# An antibody Fv against an Actinomadura monooxygenase

The binder covered a mostly helical surface of an antibiotic biosynthesis monooxygenase from Actinomadura, where exposed leucine, valine and proline side chains lay among charged and polar ones.

Target sequence: MALPEPPYIAVYITSILSDDLDGYDELNDQMVKLSEEQPGYLGRESLPGEGNEERVVIYWRDLESLKGWRLHPEHQVAMRAGRERYYTSYDIRVTRVEREYGFRRDPAG

Starting Fv: VH: QVQLVQSGAEVKKPGSSVKVSCKASGYTFNGYTISWVRQAPGQGLEWIGGIHALVGIANYNAKFQGRVTITVDKSTTTAYMELSSLRSEDTAVYFCARRSVLYSRGGFGVWGQGTTVTVSS VL: DIQMTQSPSSLSASVGDRVTITCKASQSVYYYLAWYQQKPGKAPKFLIYAASSRESGVPDRFSGSGSGTDFTLTISSLQPEDFATYFCQQGSSYPFTFGQGTKLEIK

The two are predicted to dock like this:
Amino acid sequence: MALPEPPYIAVYITSILSDDLDGYDELNDQMVKLSEEQPGYLGRESLPGEGNEERVVIYWRDLESLKGWRLHPEHQVAMRAGRERYYTSYDIRVTRVEREYGFRRDPAG
Amino acid sequence: QVQLVQSGAEVKKPGSSVKVSCKASGYTFNGYTISWVRQAPGQGLEWIGGIHALVGIANYNAKFQGRVTITVDKSTTTAYMELSSLRSEDTAVYFCARRSVLYSRGGFGVWGQGTTVTVSS
Amino acid sequence: DIQMTQSPSSLSASVGDRVTITCKASQSVYYYLAWYQQKPGKAPKFLIYAASSRESGVPDRFSGSGSGTDFTLTISSLQPEDFATYFCQQGSSYPFTFGQGTKLEIK
């Protein structure tokens, strides 16, 4: 996944799944595909979780793009389904990436 | 082919209820929402409410909340709208329409043929 | 509720004319704006979604533009089959709302 030069938005979501997961995977797949169509969507990645914990980071170009996604009518239905059925809790942190840098080791030397 | 086929015309007395059906075919029912939109004679379009076919969660225009119930039956791929305490101003053509969840099209891509509901004494 | 106001309410034009219809939202609807064509006795026909994207099968002469609060539908070269009433509709927030309509009459 290739992200643009900073700044951009990284949204960290940690969710604790409930016992009622009928339709969850299909709804989640719908929301993933829908989010990929939104202006300002940059990408997403799963992070390791334990037990019934799910962790994801979703990247957005800016706060305005994120606001558009948060207010999307179909996404609002899915969030309501989450609060009523699929999650016992969730935590969302909206962050702005100011800088990035890294290292890559050459496998042959 | 994708179709929404609605139940037939209804003539009702004030104070009664009407239940209109919308049978969907030709597509994956769970991937869409079904909405109800009405049009009084010579008037514009008014959104009544809608329902997510997969999870069964409905949203209503506050004007109708308390008088309207929207449901789905996934086994028959049919949506229903029931409007109670009917008044003469509820006389309209009632349309069902679907909206894709997977493709953010922003609107209602497929419409039923309409059901005329006439409320008169 | 988000109020959608269309201009003009009615319009007469000749075959071949360029026609514009505007739609103004009382608050931002971002790009969640759709346009429909409706002929008498028929269900609305979906034309434009996401403010500017044409639905499959819609002729190239129909185009949409705008974002936020101000939107335009343009018919670049009017054809006889284009006489109809045109509606905008916001899909940004519940309740979804429609403009009052623009009746396009062909001279």
């Amino acid at each position: 996944m290739a992200l643009p030069e900073p700044p951009y938005i990284a949204v960290y979501i940690t969710s604790i799944l409930s016992d009622d997961l009928d339709g969850y995977d299909e709804l989640n797949d719908q929301m993933v595909k829908l989010s990929e169509e939104q202006p300002g969507y940059l990408g997403r990645e799963s992070l390791p979780g334990e037990g019934n914990e799910e962790r994801v980071v979703i990247y957005w170009r800016d706060l305005e793009s994120l606001k558009g996604w948060r207010l999307h009518p179909e996404h609002q239905v899915a969030m309501r389904a989450g609060r009523e059925r699929y999650y016992t809790s969730y935590d969302i942190r909206v962050t702005r990436v100011e800088r990035e840098y890294g290292f890559r080791r050459d496998p042959a030397g | 082919q994708v179709q929404l086929v609605q139940s037939g015309a209804e003539v009702k007395k004030p104070g009664s209820s009407v239940k209109v059906s919308c049978k969907a075919s030709g597509y994956t029912f769970n991937g869409y929402t079904i909405s109800w939109v009405r049009q009084a004679p010579g008037q514009g379009l008014e959104w009544i409410g809608g329902i997510h076919a997969l999870v069964g969660i409905a949203n209503y225009n506050a004007k109708f909340q308390g008088r309207v119930t929207i449901t789905v039956d996934k086994s028959t791929t049919t949506a229903y709208m029931e409007l109670s305490s009917l008044r003469s101003e509820d006389t309209a053509v009632y349309f069902c329409a679907r909206r894709s969840v997977l493709y953010s099209r922003g609107g209602f891509g497929v419409w039923g043929q309409g059901t005329t509901v006439t409320v008169s004494s | 509720d988000i109020q959608m106001t269309q201009s003009p309410s009615s319009l007469s034009a000749s075959v071949g004319d360029r026609v514009t219809i505007t739609c103004k939202a009382s608050q931002s609807v971002y790009y969640y704006l759709a346009w429909y064509q409706q002929k008498p006795g028929k269900a609305p026909k979906f034309l434009i979604y996401a403010a500017s994207s044409r639905e499959s099968g819609v002729p190239d002469r129909f185009s949409g533009s705008g974002s936020g609060t101000d939107f335009t539908l343009t018919i670049s070269s009017l054809q006889p089959e284009d006489f109809a009433t045109y509606f905008c509709q916001q899909g940004s927030s519940y309740p979804f709302t429609f403009g009052q309509g623009t009746k396009l009459e062909i001279k």

Nothing here was measured: the structures were predicted, and every statement about binding was inferred from them. Binder residues carry a VH or VL label, and all others belong to the target. Numbering runs sequentially along each chain, without an antibody scheme. Each variant was built on the best design so far, called the template.

## VH H52→M/R99→F/V101→S

Methionine, phenylalanine and serine replaced three interface residues. VH H52 had hydrogen-bonded to Q30 and touched V77, VH R99 had formed a salt bridge with E74, and VH V101 had rested against Q30 and E74. Predicted binding was reduced, so the starting Fv remained the template. No reliable pose emerged, but phenylalanine cannot pair with a carboxylate, which may have contributed.

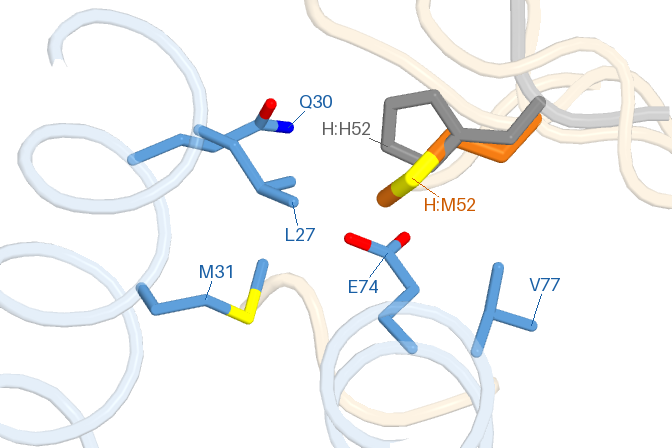
VH H52→M, with the old side chain in gray, the new one in orange, and target residues including Q30 and V77 in blue. Dashes in these pictures mark polar contacts in a single prediction; the text follows the consensus of the predictions, so the two can differ.

## VH G31→H/A58→Q and VL Y94→L

VH G31, which grazed Q30, became histidine, and VH A58, whose backbone hydrogen-bonded to R80, became glutamine. Leucine replaced VL Y94 over P73 and V77. The variant was predicted to bind more weakly and was dropped. Its placement was uncertain, though losing an aromatic face against proline is one plausible cost.

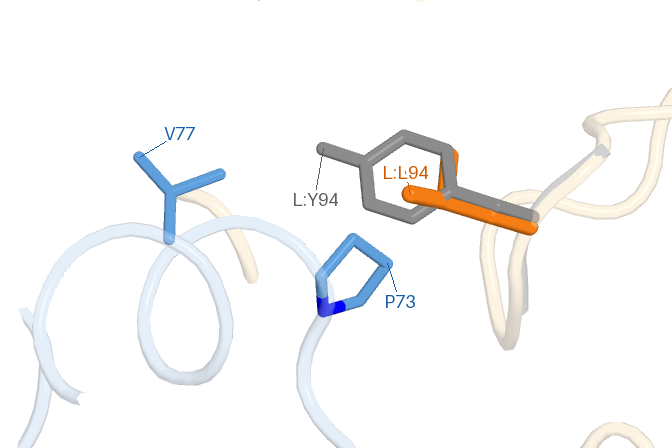
VL Y94→L beside target P73 and V77, overlaid on the template's pose.

## VH L102→V and VL S93→A

VH L102, lying against Q30, was shortened to valine, and VL S93, at the edge of P73, lost its hydroxyl. Predicted binding was improved, and this became the template. VH V102 touched both Q30 and K33, while VL A93 stayed peripheral. Elsewhere, VH V101 lost contact with E74 and VL Y31 with P39. A compact side chain may sit better against the Q30 helix, although either edit could have supplied the gain.

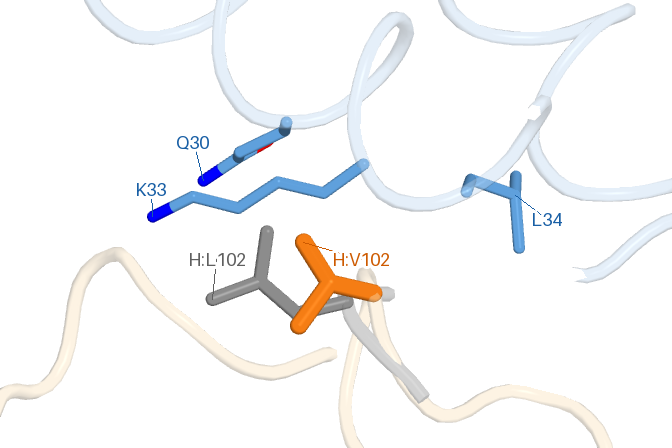
VH L102→V with target Q30, K33 and L34.

## VH N30→H/V102→L

Histidine replaced VH N30, whose backbone hydrogen-bonded to Q30, and VH V102, against Q30 and K33, returned to leucine. The pair was predicted to be severely damaging and was discarded. There was no dependable pose to inspect, but both edits could have disturbed the fit around Q30.

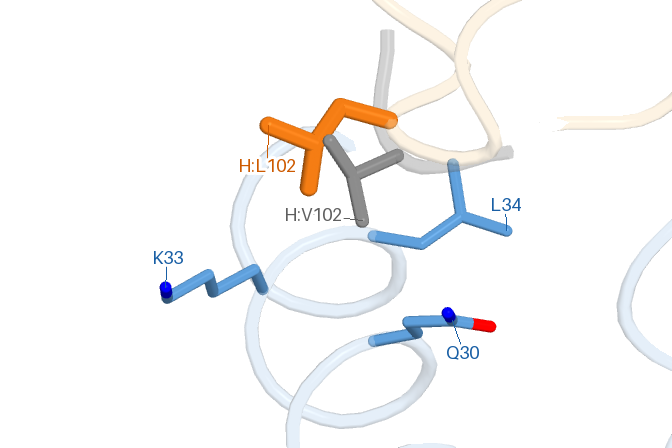
VH V102→L with target Q30, K33 and L34.

## VH V101→W and VL F96→L

VH V101, touching Q30, grew to tryptophan, while VL F96, against P73, became leucine. Predicted binding was greatly reduced, and the template stood. The complex could not be modelled with confidence. Tryptophan may have crowded CDR-H3, or leucine may have covered P73 poorly.

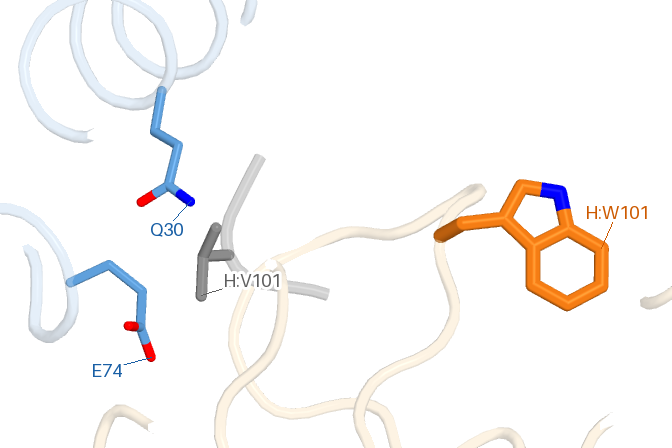
VH V101→W near target Q30 and E74, overlaid on the template's pose.

## VH H52→K/L54→Q

In CDR-H2, lysine replaced VH H52, the partner of Q30 and V77, and glutamine replaced VH L54, which lay on E26 and L27. This variant was predicted to bind far more weakly and was set aside. Its contacts were unresolved, but flexible polar side chains probably suited the hydrophobic L27 and V77 poorly.

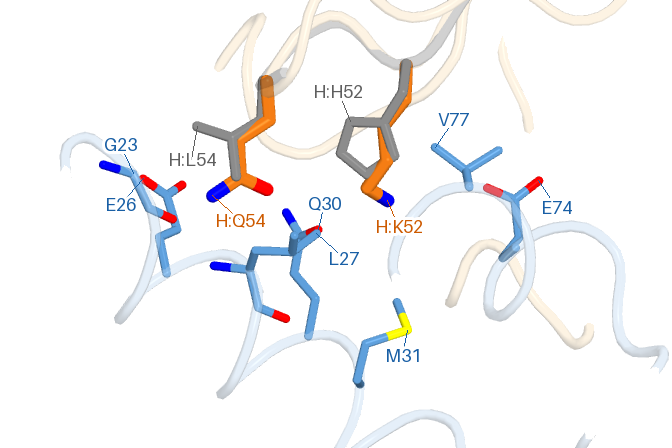
VH H52→K/L54→Q near target E26, L27, Q30 and V77, overlaid on the template's pose.

## VH V102→W and VL Y94→I

Tryptophan took the place of VH V102 beside Q30 and K33, and isoleucine that of VL Y94 on P73. Predicted binding was sharply reduced, so neither edit was kept. With no trustworthy pose, excess bulk against the helix and loss of the ring over P73 both remained possible causes.

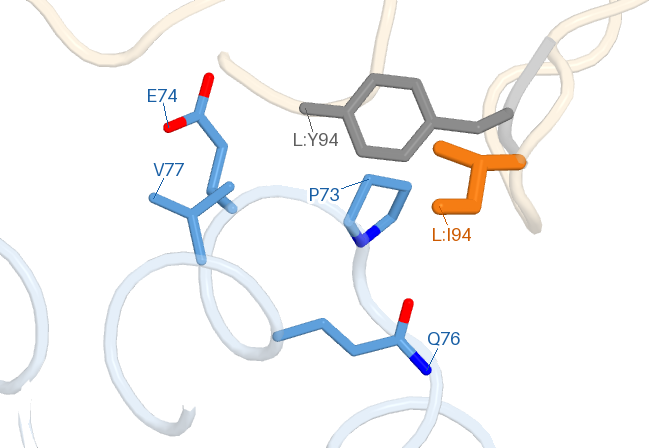
VL Y94→I with target P73, E74, Q76 and V77.

## VH S104→P and VL Y31→N

VH S104, hydrogen-bonded to H72, became proline, and VL Y31, by then without a stable target contact, became asparagine. The variant was predicted to bind more tightly, and both edits were carried forward. VH P104 nestled against L34 and E74, VL Y32 gained a hydrogen bond to H72, and VL N31 made no lasting contact. Proline may have stiffened CDR-H3 while offering L34 a nonpolar surface, though its effect was not isolated.

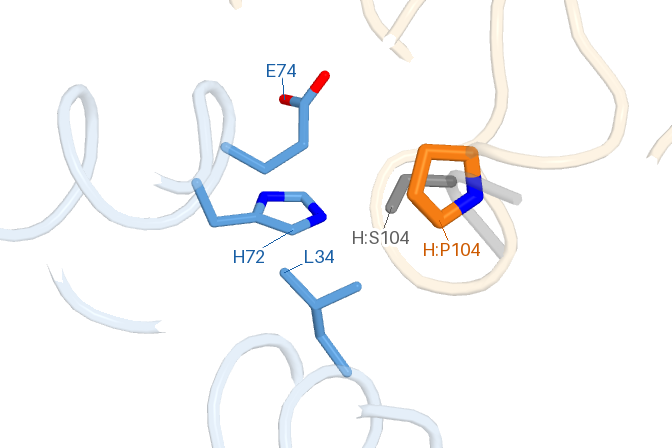
VH S104→P with target L34, H72 and E74.

## VH T33→R and VL S92→W

Two small residues were enlarged: VH T33, which brushed E74, to arginine, and VL S92, which brushed P73, to tryptophan. Together they were predicted to be highly damaging, and the template was retained. No convincing pose was found. There may have been too little room, even for an arginine whose charge complements E74.

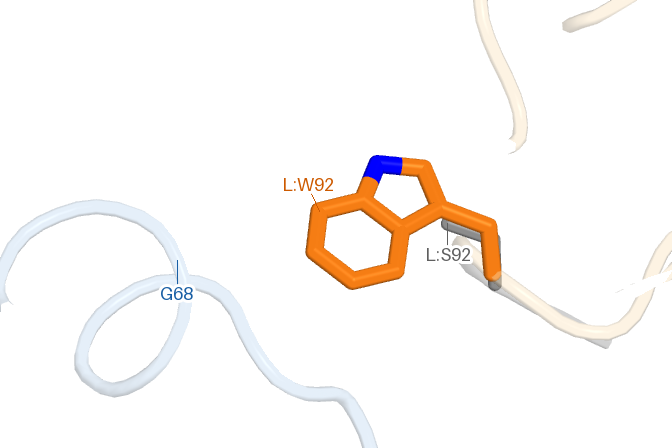
VL S92→W near target G68, overlaid on the template's pose.

## VH A53→P/G109→D and VL Y94→F

VH A53 and VH G109, neither in steady contact with the target, became proline and aspartate. VL Y94, on P73 and V77, lost its hydroxyl. The combination was predicted to be advantageous and became the template. VL F94 kept both contacts and VH V55 gained one with A81, while VH P104 left E74 and VL Y32 lost its hydrogen bond to H72. Phenylalanine may better match the nonpolar patch, but the VH edits could also have helped by shaping their loops.

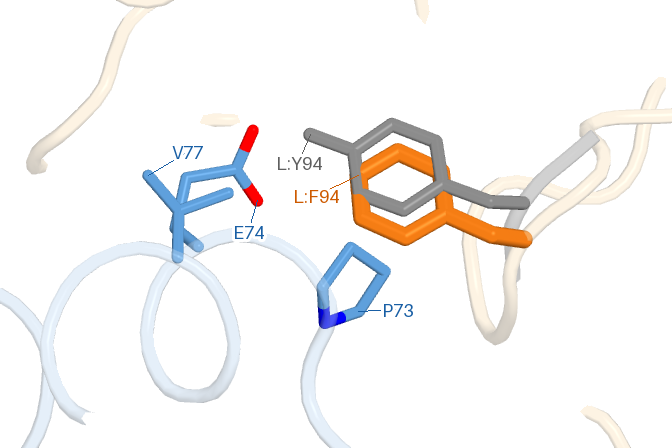
VL Y94→F with target P73, E74 and V77.

## VH H52→F/Y103→K and VL Y30→F

Phenylalanine replaced both VH H52, which engaged Q30 and V77, and VL Y30, which hydrogen-bonded to E64 and touched G68. VH Y103, against E37, became lysine. Predicted binding was essentially unchanged, and the template stayed. VH F52 lay on L27 and V77, VL F30 met P39, E64 and G68, and VH K103 had no steady partner. New packing may have offset the lost hydrogen bonds and E37 contact.

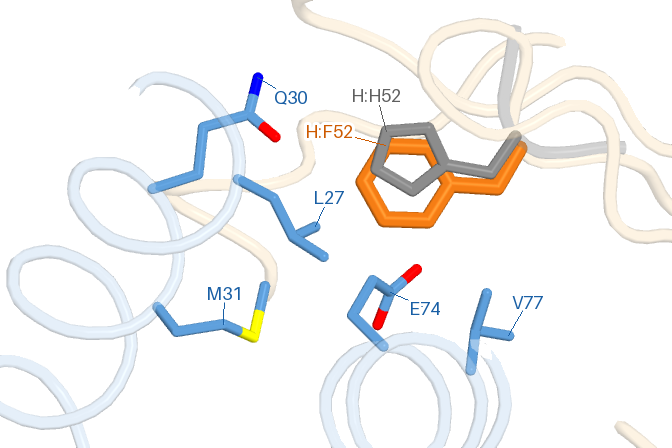
VH H52→F with target L27, Q30 and V77.

## VH G31→S and VL Y30→F

VH G31, on the fringe of Q30, became serine, and VL Y30 again lost the hydroxyl that bonded to E64. The edits were predicted to be tolerated, without a gain, and were not adopted. VH S31 still only skimmed Q30, VL F30 touched P39 and G68, and VH V101 regained E74. The E64 hydrogen bond thus appeared dispensable with the ring retained.

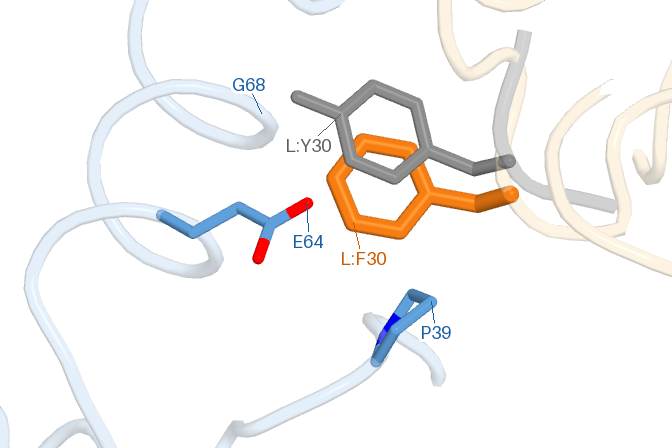
VL Y30→F with target P39, E64 and G68.

## VH V102→L/P104→S and VL A93→S

Three residues reverted to their starting identities: VH V102 on Q30 and K33, VH P104 on L34, and VL A93 near P73. Predicted binding was greatly reduced, and the reversions were rejected. VH L102 kept the same partners, but VH S104 scarcely reached L34, VL S93 only brushed L71 and P73, and VH V55 lost L27. Poorer hydrophobic packing and a looser CDR-H3 may have been responsible.

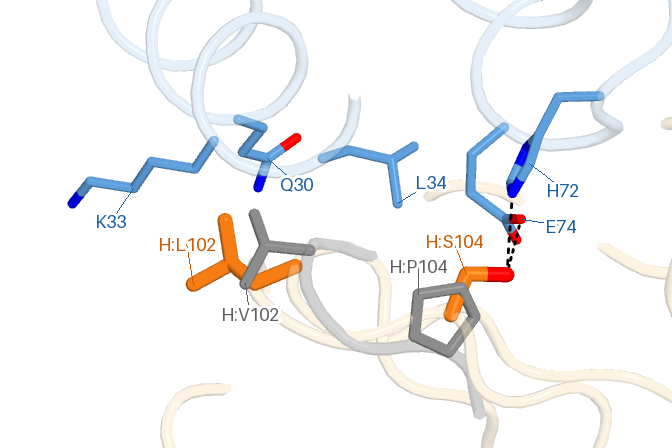
VH V102→L/P104→S with target Q30, K33, L34, H72 and E74.

## VH V55→Y/R99→L/P104→D

Tyrosine replaced VH V55 against L27 and A81, leucine replaced VH R99 in its salt bridge to E74, and aspartate replaced VH P104 on L34. The variant was predicted to bind much more weakly and went no further. It could not be placed reliably. Removing a positive charge and adding a negative one near E74 was probably unfavorable, and tyrosine may have been too bulky.

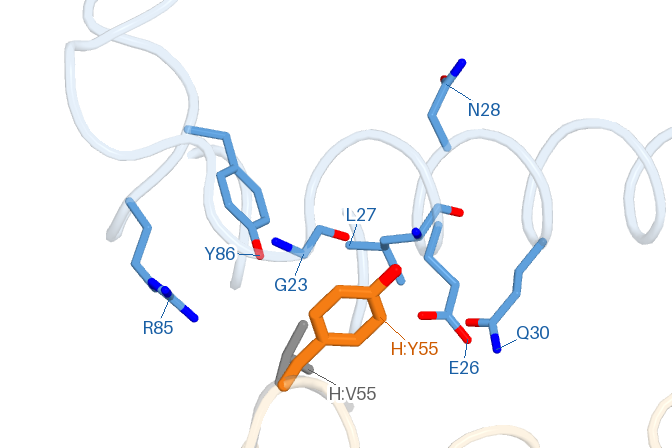
VH V55→Y near target L27, R85 and Y86, overlaid on the template's pose.

## VH V101→I and VL S92→A/F94→Y

VH V101, on Q30, became isoleucine, and VL S92, lightly touching L71, H72 and P73, became alanine. VL F94, on P73 and V77, regained its hydroxyl. Predicted binding was reduced, leaving the template in place. VH I101 still met Q30 and VL A92 remained marginal, but VL Y94 lost V77 and VH V55 lost L27. Thinner coverage of those hydrophobic residues may explain the decline.

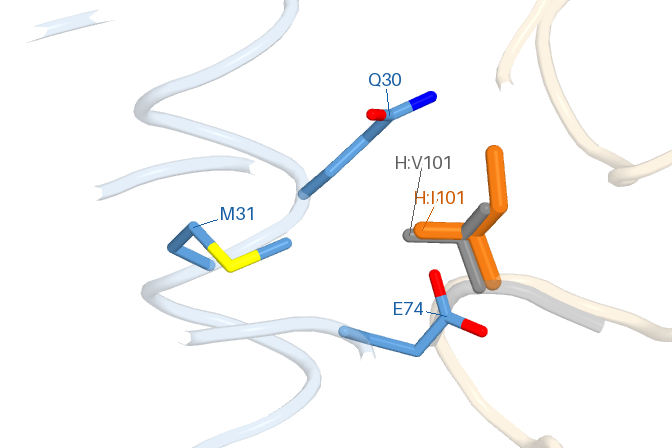
VH V101→I with target Q30, M31 and E74.

## VH L54→W and VL S92→G

VH L54, against E26 and L27, was enlarged to tryptophan, and VL S92, skimming L71, H72 and P73, became glycine. These edits were predicted to be strongly damaging and were dropped. VH W54 touched G23 instead of E26 and L27, while VL G92 grazed L71 and P73. The indole probably did not fit leucine's site, and glycine may have loosened CDR-L3.

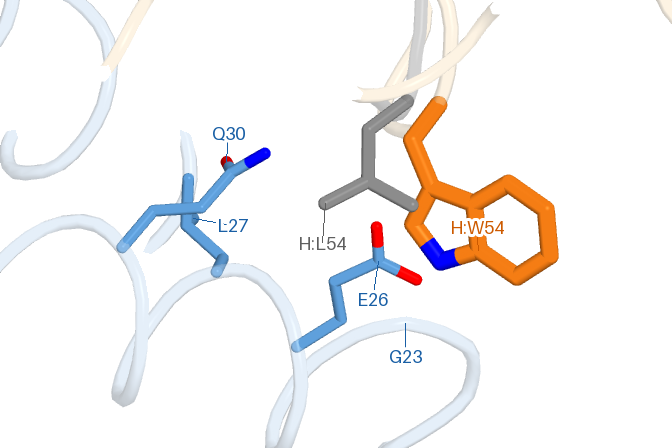
VH L54→W with target G23, E26, L27 and Q30.

## VH V102→L and VL F94→Y

VH V102, on Q30 and K33, and VL F94, on P73 and V77, returned to leucine and tyrosine. The variant was predicted to bind far more weakly, so the template held. VH L102 kept both partners, VL Y94 retained only P73, and VL Y32 regained its hydrogen bond to H72. These small shifts hardly explain so large a drop. Every variant that enlarged VH V102 fared much worse, suggesting limited space, although each carried other edits.

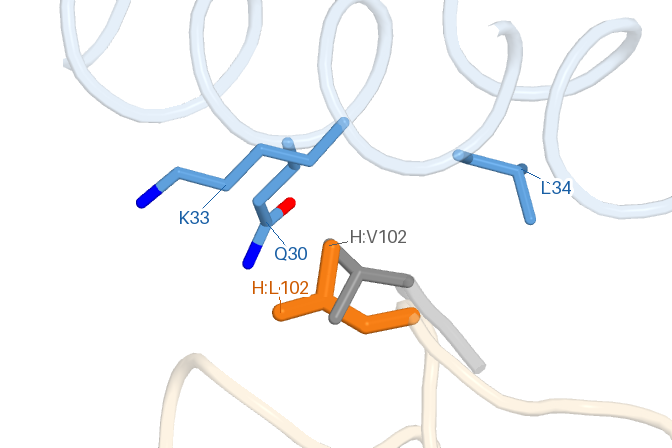
VH V102→L beside target Q30, K33 and L34.

## VH T33→N and VL A93→Y

Asparagine replaced VH T33, just within reach of E74, and tyrosine replaced VL A93 at the margin of P73. Predicted binding was reduced, and the edits were not kept. VH N33 nevertheless hydrogen-bonded to E74, and VL Y93 lay against L71. The added contacts do not account for the result; strain or the cost of shedding water may have outweighed them.

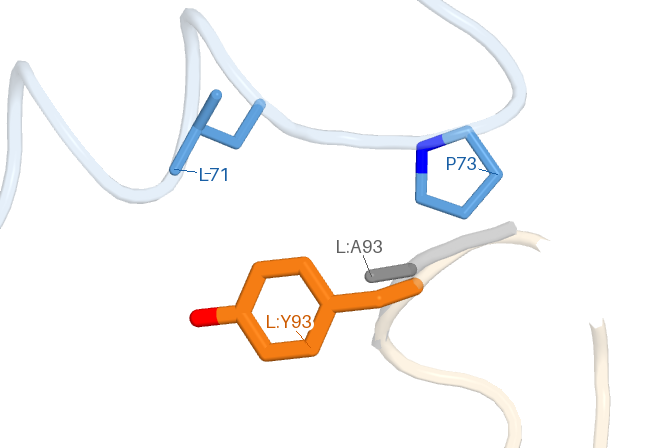
VL A93→Y with target L71 and P73.

## The final design

The best design carried VH A53→P/L102→V/S104→P/G109→D and VL Y31→N/S93→A/Y94→F. It was predicted to bind far more tightly than the starting Fv, with a confidently modelled interface.

Final Fv: VH: QVQLVQSGAEVKKPGSSVKVSCKASGYTFNGYTISWVRQAPGQGLEWIGGIHPLVGIANYNAKFQGRVTITVDKSTTTAYMELSSLRSEDTAVYFCARRSVVYPRGGFDVWGQGTTVTVSS VL: DIQMTQSPSSLSASVGDRVTITCKASQSVYNYLAWYQQKPGKAPKFLIYAASSRESGVPDRFSGSGSGTDFTLTISSLQPEDFATYFCQQGSAFPFTFGQGTKLEIK

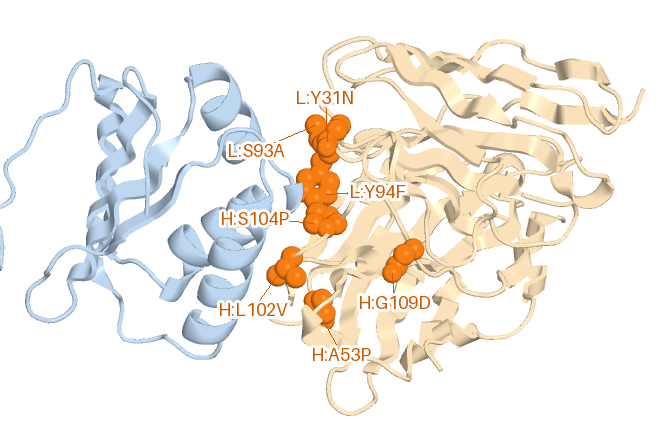
The whole final complex, with the target in pale blue, the binder in pale orange, and side chains that differ from the start as orange spheres.

## What this target wants from a binder

The predictions favored compact nonpolar side chains along the Q30 helix: VH L54 and VH V55 on L27, VH V101 and VH V102 on Q30, and VH P104 on L34. They favored aromatic rings at VL F94 and VL F96 over P73, with VL F94 and VH I57 covering V77. Around this packing, the best design kept the salt bridge from VH R99 to E74, hydrogen bonds from VH H52 to Q30 and VL Y32 to Q38, and backbone hydrogen bonds from VH N30 to Q30 and VH A58 to R80. Phenylalanine appeared acceptable in place of VH H52 or VL Y30.

Because edits always came in groups, preferences at single positions remain inferences. With that caution, the predictions favored keeping VH T33, VL S92 and VL A93 small, and avoiding extra bulk at VH L54, VH V55, VH V101 and VH V102. They also argued against aliphatic replacements for the rings over P73, and against removing positive charge or adding negative charge beside E74.